# Side-chain changes in a minibinder against an Apea-like HEPN domain

The target is an Apea-like HEPN domain-containing protein from Alphaproteobacteria, possibly a single domain of the full protein. The site is a largely helical surface of nonpolar side chains and glycines, bordered by charged residues and a loop near the C-terminus.

Target sequence: MSQASDSERENFRAFFSTLIGFDSKHRIYDMVWERFSQEIRLLLDNQYVFAPFWQHHNGVAGYTDWMDRLDRSRGAIRRALAAHDTATILSILFDRLYVLRNQLVHGGATWNSEVNRAQVRDGGALLGCLLPIFVDLMMDNPDHEWPMPHYPVVE

The binder has 65 residues, arranged as two helices joined by an acidic loop.

Starting binder sequence: KKKREQMRFMLRALEPLLRLLVDFAEEVFEDGDDDDDDDDEELFERYEYAVSKVDEFTKRFRRSQ

Structure prediction before any mutation:
């Protein structure tokens, strides 16, 4: 079993930090802290999009402490929210979105269909607003050496 | 050559995000019973806009060659 290094997450976070640094109109900030702030908080609190929850419930060894891991993640989220740390919030959020996507695409374990559907809708709406902003920022800064994001790939 | 490499890098950064959006949008719009929500129209518009932005980016890359 491969254990991705923490440096891969740092590169992922570095990508978002670079985007935020070029966002002179504060469009990413507005999405995270104004338009989608409630949806993001609900997503980040949802244990069913937290990968260690599924690792434990699918019988993978080493995840009996999944509740402690959730508590630590919730602590990190609380600190990032208090600090308005947009890059960290995005990094955690996209980890959760990939877990949710994996449940949809690969037919893994499913959970409450009403909650699942609401979270997919919230995620889709958020991505639909963020992705054009990311494209604009990258197209406006094509000569910059962008850090390579290492998105979680859950098969 | 360096410009082409940079453009490939940028496309690799964006493609996973687009795929994530498409997967979510397909789930919502391939629905069963989600008829009561005006937000579906807004979500569809956001999806279409995001797809067109990535397509525009790809076209700019091809033209600049």
């Amino acid at each position: 079993m491969s254990q991705a290094s923490d440096s891969e997450r740092e590169n992922f976070r570095a990508f978002f930090s670079t985007l935020i640094g070029f966002d002179s109109k504060h469009r990413i900030y507005d999405m995270v802290w104004e338009r989608f702030s409630q949806e993001i908080r609900l997503l980040l609190d949802n244990q069913y999009v937290f990968a260690p929850f599924w690792q434990h419930h699918n019988g993978v060894a080493g995840y009996t402490d999944w509740m402690d891991r959730l508590d630590r993640s919730r602590g990190a989220i609380r600190r990032a929210l208090a600090a308005h740390d947009t890059a960290t919030i995005l990094s955690i959020l996209f980890d959760r979105l990939y877990v949710l996507r994996n449940q949809l695409v690969h037919g893994g374990a499913t959970w409450n269909s009403e909650v699942n559907r609401a979270q997919v809708r919230d995620g889709g709406a958020l991505l639909g607003c963020l992705l054009p902003i990311f494209v604009d920022l990258m197209m406006d800064n094509p000569d910059h050496e962008w850090p390579m994001p290492h998105y979680p790939v859950v098969e | 050559k360096k410009k082409r490499e940079q453009m490939r890098f940028m496309l690799r950064a964006l493609e996973p995000l687009l795929r994530l959006l498409v997967d979510f949008a397909e789930e919502v719009f391939e629905d069963g019973d989600d008829d009561d929500d005006d937000d579906d129209e807004e979500l569809f518009e956001r999806y279409e806009y995001a797809v067109s932005k990535v397509d525009e980016f790809t076209k700019r890359f091809r033209r600049s060659q």

Each round makes changes to the incumbent, the best design so far. Changed residues always belong to the binder, and the partners they touch to the target. All structures and effects on binding are computational predictions, not laboratory measurements.

## Round 1: L20->E and K53->E

L20, in the first helix, lies against target F94, L97, Y98, R101 and L127. K53, in the second, touches target P132 and V135 and forms a salt bridge with D136. With glutamate at both positions, the variant is a far poorer predicted binder and is dropped. It cannot be placed reliably on the target. Burying a charge at position 20 and setting an acid beside target D136 are both plausible causes.

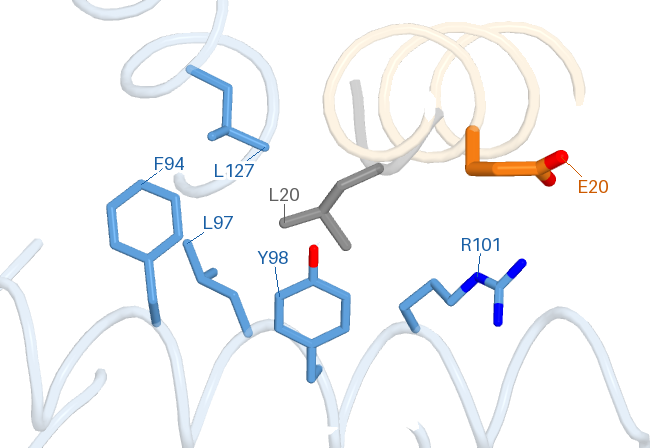
L20->E laid onto the earlier design's pose, with the old side chain gray, the new one orange and target F94, L97, Y98, R101 and L127 blue. Throughout, dashed lines are the polar contacts of just the one model drawn; a bond that most other predictions lack is treated as absent in the text.

## Round 2: F24->M, V28->E and D31->T

F24 spans target L97, L100, R101, L104, V120, G123, G124 and L127. V28 touches target V120 and R121, while D31 in the loop pairs with R117. The combination ranks lower and is discarded. Methionine no longer reaches target R101, L104 or L127, and neither E28 nor T31 finds a lasting partner. Thinner nonpolar coverage and the missing salt bridge may both contribute.

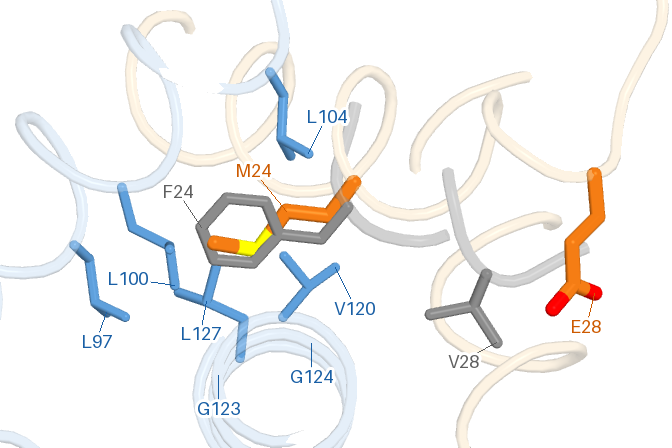
F24->M and V28->E with target L97, L100, L104, V120 and L127.

## Round 3: D23->Y, F24->V, Y49->V and F57->S

D23 forms a salt bridge with target R101, and F24 fills its leucine-lined pocket. Y49 and F57 rest on target P132 and M139, respectively. This variant underperforms severely in silico, leaving the starting design in place. No dependable bound arrangement emerges. Valine is probably too short for the pocket, although its effect cannot be separated from the other changes.

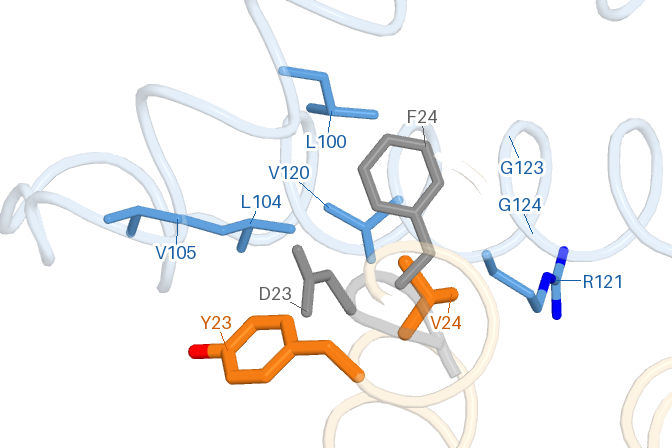
F24->V and D23->Y with target L100, L104, V105, V120 and R121.

## Round 4: L14->V and R46->E

L14 touches target V135 and M138. R46 lies over target G128 and C129, close to the like charge of R35. The ranking is essentially unchanged, and the incumbent stays. Valine keeps leucine's partners, while glutamate forms a salt bridge with target R35. Binder A50 loses target L131, so small packing losses may offset the better charge match.

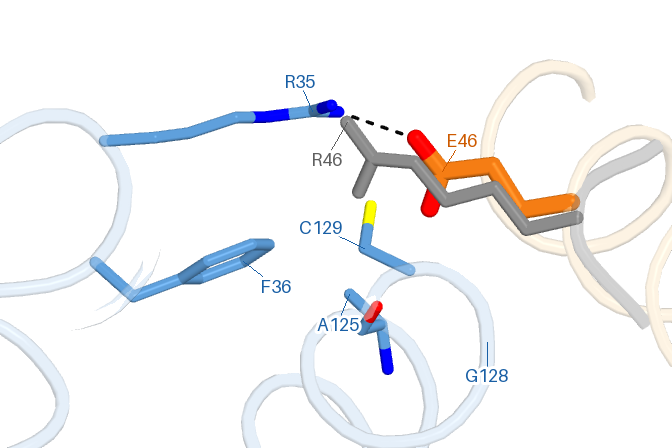
R46->E with target R35, F36, A125, G128 and C129.

## Round 5: R12->V and L14->G

R12 leans on target M148, and L14 on V135 and M138. Replacing them is computed to be unfavorable, so neither change is kept. V12 only grazes target P149, G14 has no persistent contact, and binder A13 loses its backbone hydrogen bond to target Y151. Since valine is tolerated at position 14 in round 4, glycine's missing side chain and weak helix propensity are likely liabilities.

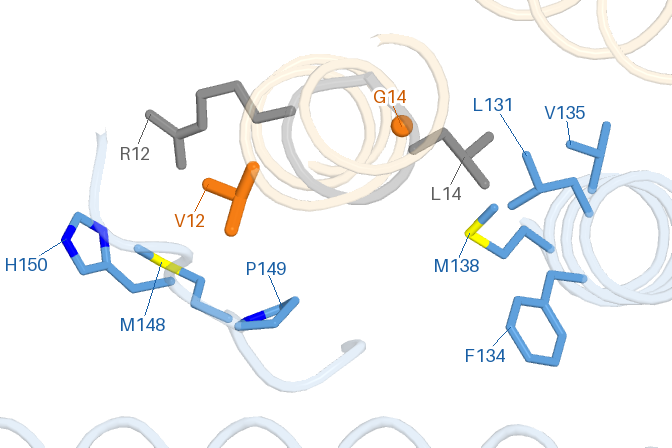
L14->G and R12->V with target V135, M138, M148 and P149.

## Round 6: D23->E and D40->Q

D23 and D40 form salt bridges with target R101 and R121, respectively. The variant ranks level with the incumbent and is not adopted. E23 preserves the bridge to R101, whereas Q40 disengages from the target. The pairing at position 40 thus appears dispensable, as solvent-exposed salt bridges often are.

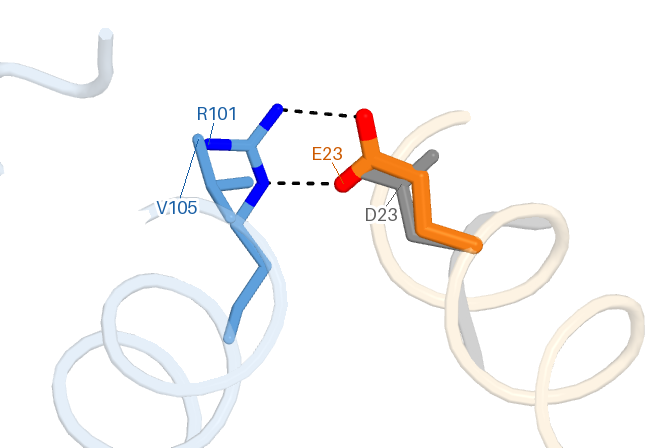
D23->E with target R101 and V105.

## Round 7: M10->Q and D39->K

M10 sits against target M138, P142 and W146, while D39 only brushes R121. The result is a better predicted binder and becomes the incumbent. Glutamine retains target M138 and W146, and lysine stays at the fringe of R121. Binder F9, E56 and F57 gain contacts with target F15, M139 and M138, respectively, while binder A13 and P16 lose contacts with Y151. These mixed shifts do not clearly explain the gain.

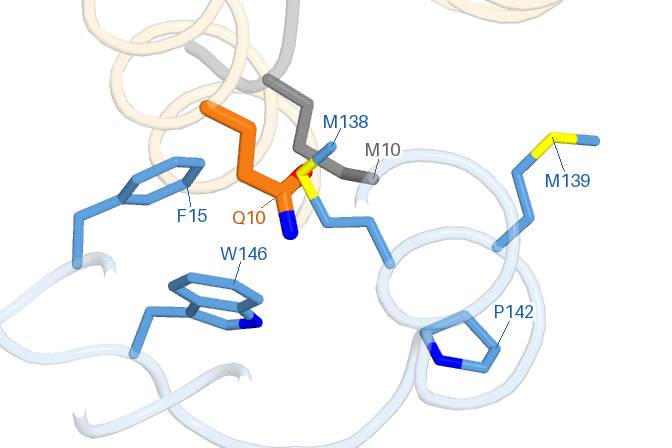
M10->Q with target F15, M138, M139, P142 and W146.

## Round 8: A13->F, R19->S, R46->L and R60->F

A13 touches only target F15, and R19 skims R101. R46 remains near target R35, and R60 rests on M139. Together the changes outperform the incumbent in silico, and all are carried forward.

F13 reaches into a hydrophobic cluster of target F12, F15, F16, L19, F134 and M138. S19 hydrogen-bonds to target R101, L46 covers A125, G128 and C129, and F60 keeps M139. Filling the aromatic cluster and withdrawing positive charge from near target arginines probably help, but no change is tested alone.

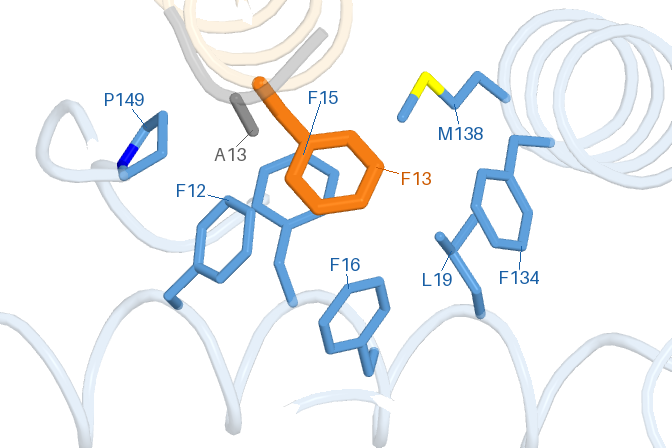
A13->F with target F12, F15, F16, L19, F134 and M138.

## Round 9: E27->D and D31->N

E27 lies along target L104 and V120, and D31 pairs with R117. Predicted binding is about the same, so the incumbent holds. N31 hardly reaches target R117, but D27 takes over the salt bridge and adds a backbone hydrogen bond. One acid seems able to stand in for the other.

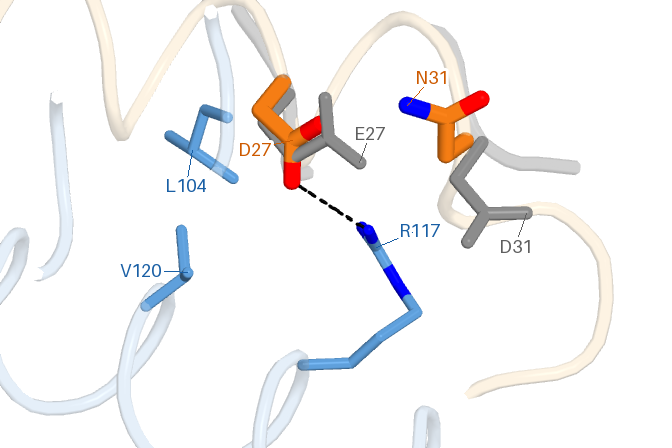
E27->D and D31->N with target L104, R117 and V120.

## Round 10: L17->V and L21->A

L17 nestles among target F94, L127, L131 and F134. One turn along, L21 covers target G124, L127, G128 and L131. The variant ranks far lower and is rejected. Valine retains only target F94 and L131, and alanine only L127. The shorter side chains probably leave the center of the interface underfilled, especially over target glycines, which have no side chain to close the gap.

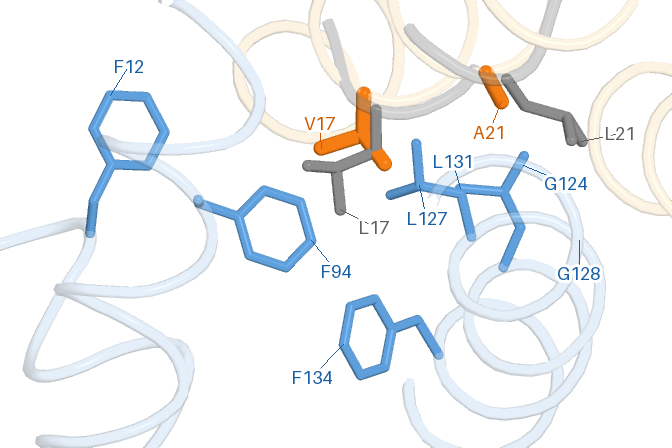
L17->V and L21->A with target F94, G124, L127, G128, L131 and F134.

## Round 11: P16->T, Y49->H and T58->S

In the incumbent, P16 and T58 make no consistent contact, while Y49 touches target P132. These changes are computed to be strongly favorable, making this the new incumbent. T16 now meets target Y151, H49 keeps P132, and S58 remains unengaged. Binder Q6 regains a hydrogen bond to the backbone of target H144, and binder L14 reaches L131. Proline cannot donate a helical backbone hydrogen bond, so its removal may let the first helix seat better, though the other changes could share the credit.

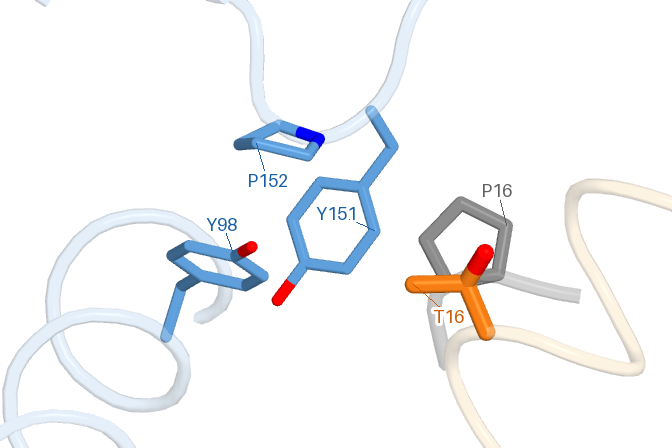
P16->T with target Y98, Y151 and P152.

## Round 12: E27->D, D35->E and E48->N

E27 contacts target L104 and V120, whereas D35 and E48 have no regular partner. The set is neutral in silico and is not retained. Aspartate preserves the contacts at position 27 and the other positions stay free, which likely accounts for the tie.

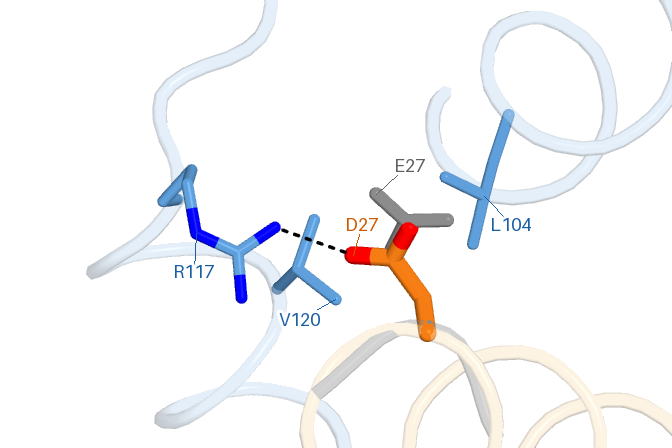
E27->D with target L104, R117 and V120.

## Round 13: D35->E, D55->E and R62->K

D35 in the loop, like D55 and R62 in the second helix, has no stable hold on the target. The variant ranks alongside the incumbent, which remains. The replacements are equally detached and each conserves charge, so the target presumably meets much the same surface.

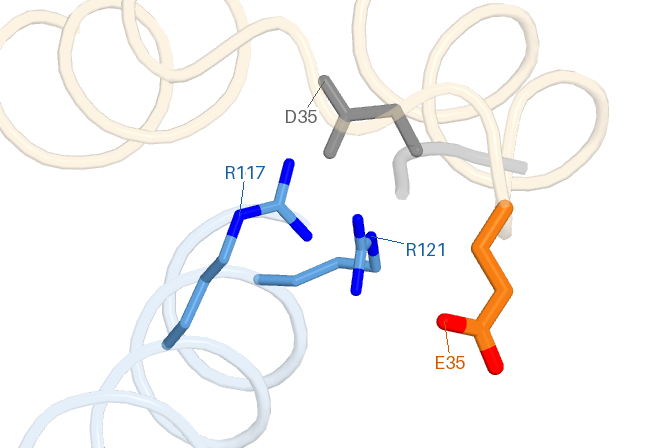
D35->E with target R117 and R121.

## Round 14: Q10->E and F57->Y

Q10 touches target M138, and F57 lies on V135 and M139. The changes yield a poorer predicted binder, which is set aside. E10 nevertheless adds contact with target F15 and a hydrogen bond to W146, while Y57 trades V135 for M138. Binder Q6 loses its bond to target H144. Stripping water from a carboxylate or hydroxyl in these nonpolar surroundings may cost more than the new contacts return.

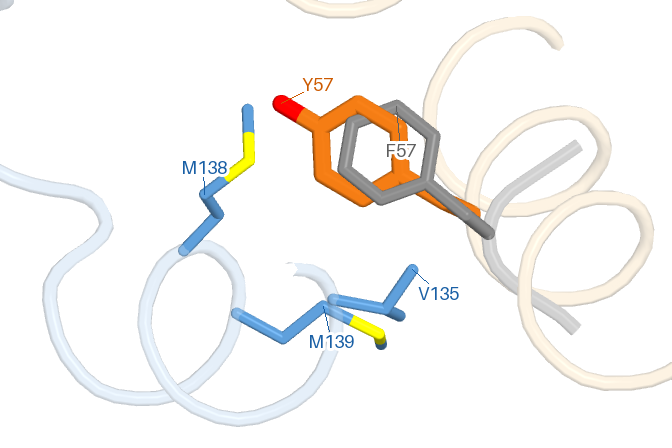
F57->Y with target V135, M138 and M139.

## Round 15: R12->D and D40->N

R12 by now has no sustained contact, while D40 pairs with target R121. The computed effect is negligible, and the incumbent is kept. D12 stays clear of the target, and N40 replaces the salt bridge with a hydrogen bond. As in round 6, position 40 does not seem to need a charge.

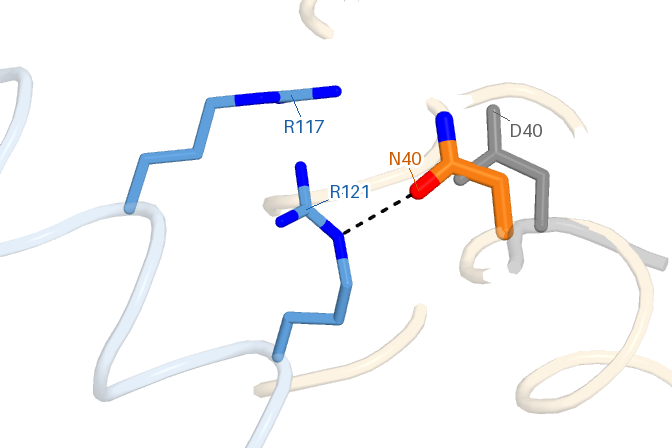
D40->N with target R117 and R121.

## Round 16: E5->A and E27->D

E5 makes glancing contact with target M148, and E27 lies against L104 and V120. The variant ranks neither appreciably higher nor lower, so it is not taken up. Both replacements reproduce the earlier contacts, suggesting that neither position needs glutamate's length.

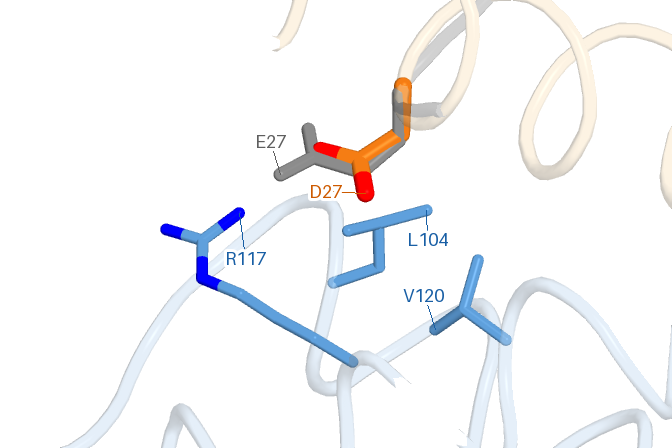
E27->D beside target L104, R117 and V120.

## The resulting design

The best design overall comes from round 11 and is a far better predicted binder than the start. It carries M10->Q, A13->F, P16->T, R19->S, D39->K, R46->L, Y49->H, T58->S and R60->F.

Final binder sequence: KKKREQMRFQLRFLETLLSLLVDFAEEVFEDGDDDDDDKDEELFELYEHAVSKVDEFSKFFRRSQ

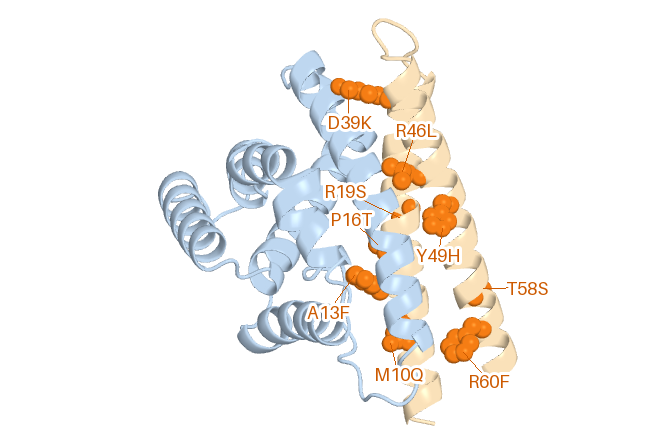
The whole final complex, with the target pale blue, the binder pale orange and side chains that differ from the start as orange spheres.

## What this target wants from a binder

The predictions favor a continuous hydrophobic face on the binder's first helix. An aromatic residue at position 13 meets target F15, F16 and F134, leucines at 17, 20 and 21 cover the surface around target L127, and phenylalanine at 24 fills the pocket beside target L100 and L104. Position 14 accepts leucine or valine. The favored combinations also have neutral glutamine at 10 and threonine in place of proline at 16.

On the second helix, they place nonpolar side chains at 46, over target G128 and C129, and at 57 and 60, against target M139. Around this core, binder Q6 hydrogen-bonds to the target's loop backbone, and binder D23, D31 and K53 pair with target R101, R117 and D136. Positions 23 and 27 accept either acid, and position 40 tolerates a neutral amide.

Because the changes come in groups, these individual preferences remain inferences. Taken together, the predictions argue against shrinking the central hydrophobic residues, putting glycine at 14, introducing acids at 10, 20, 28 or 53, and making position 57 more polar.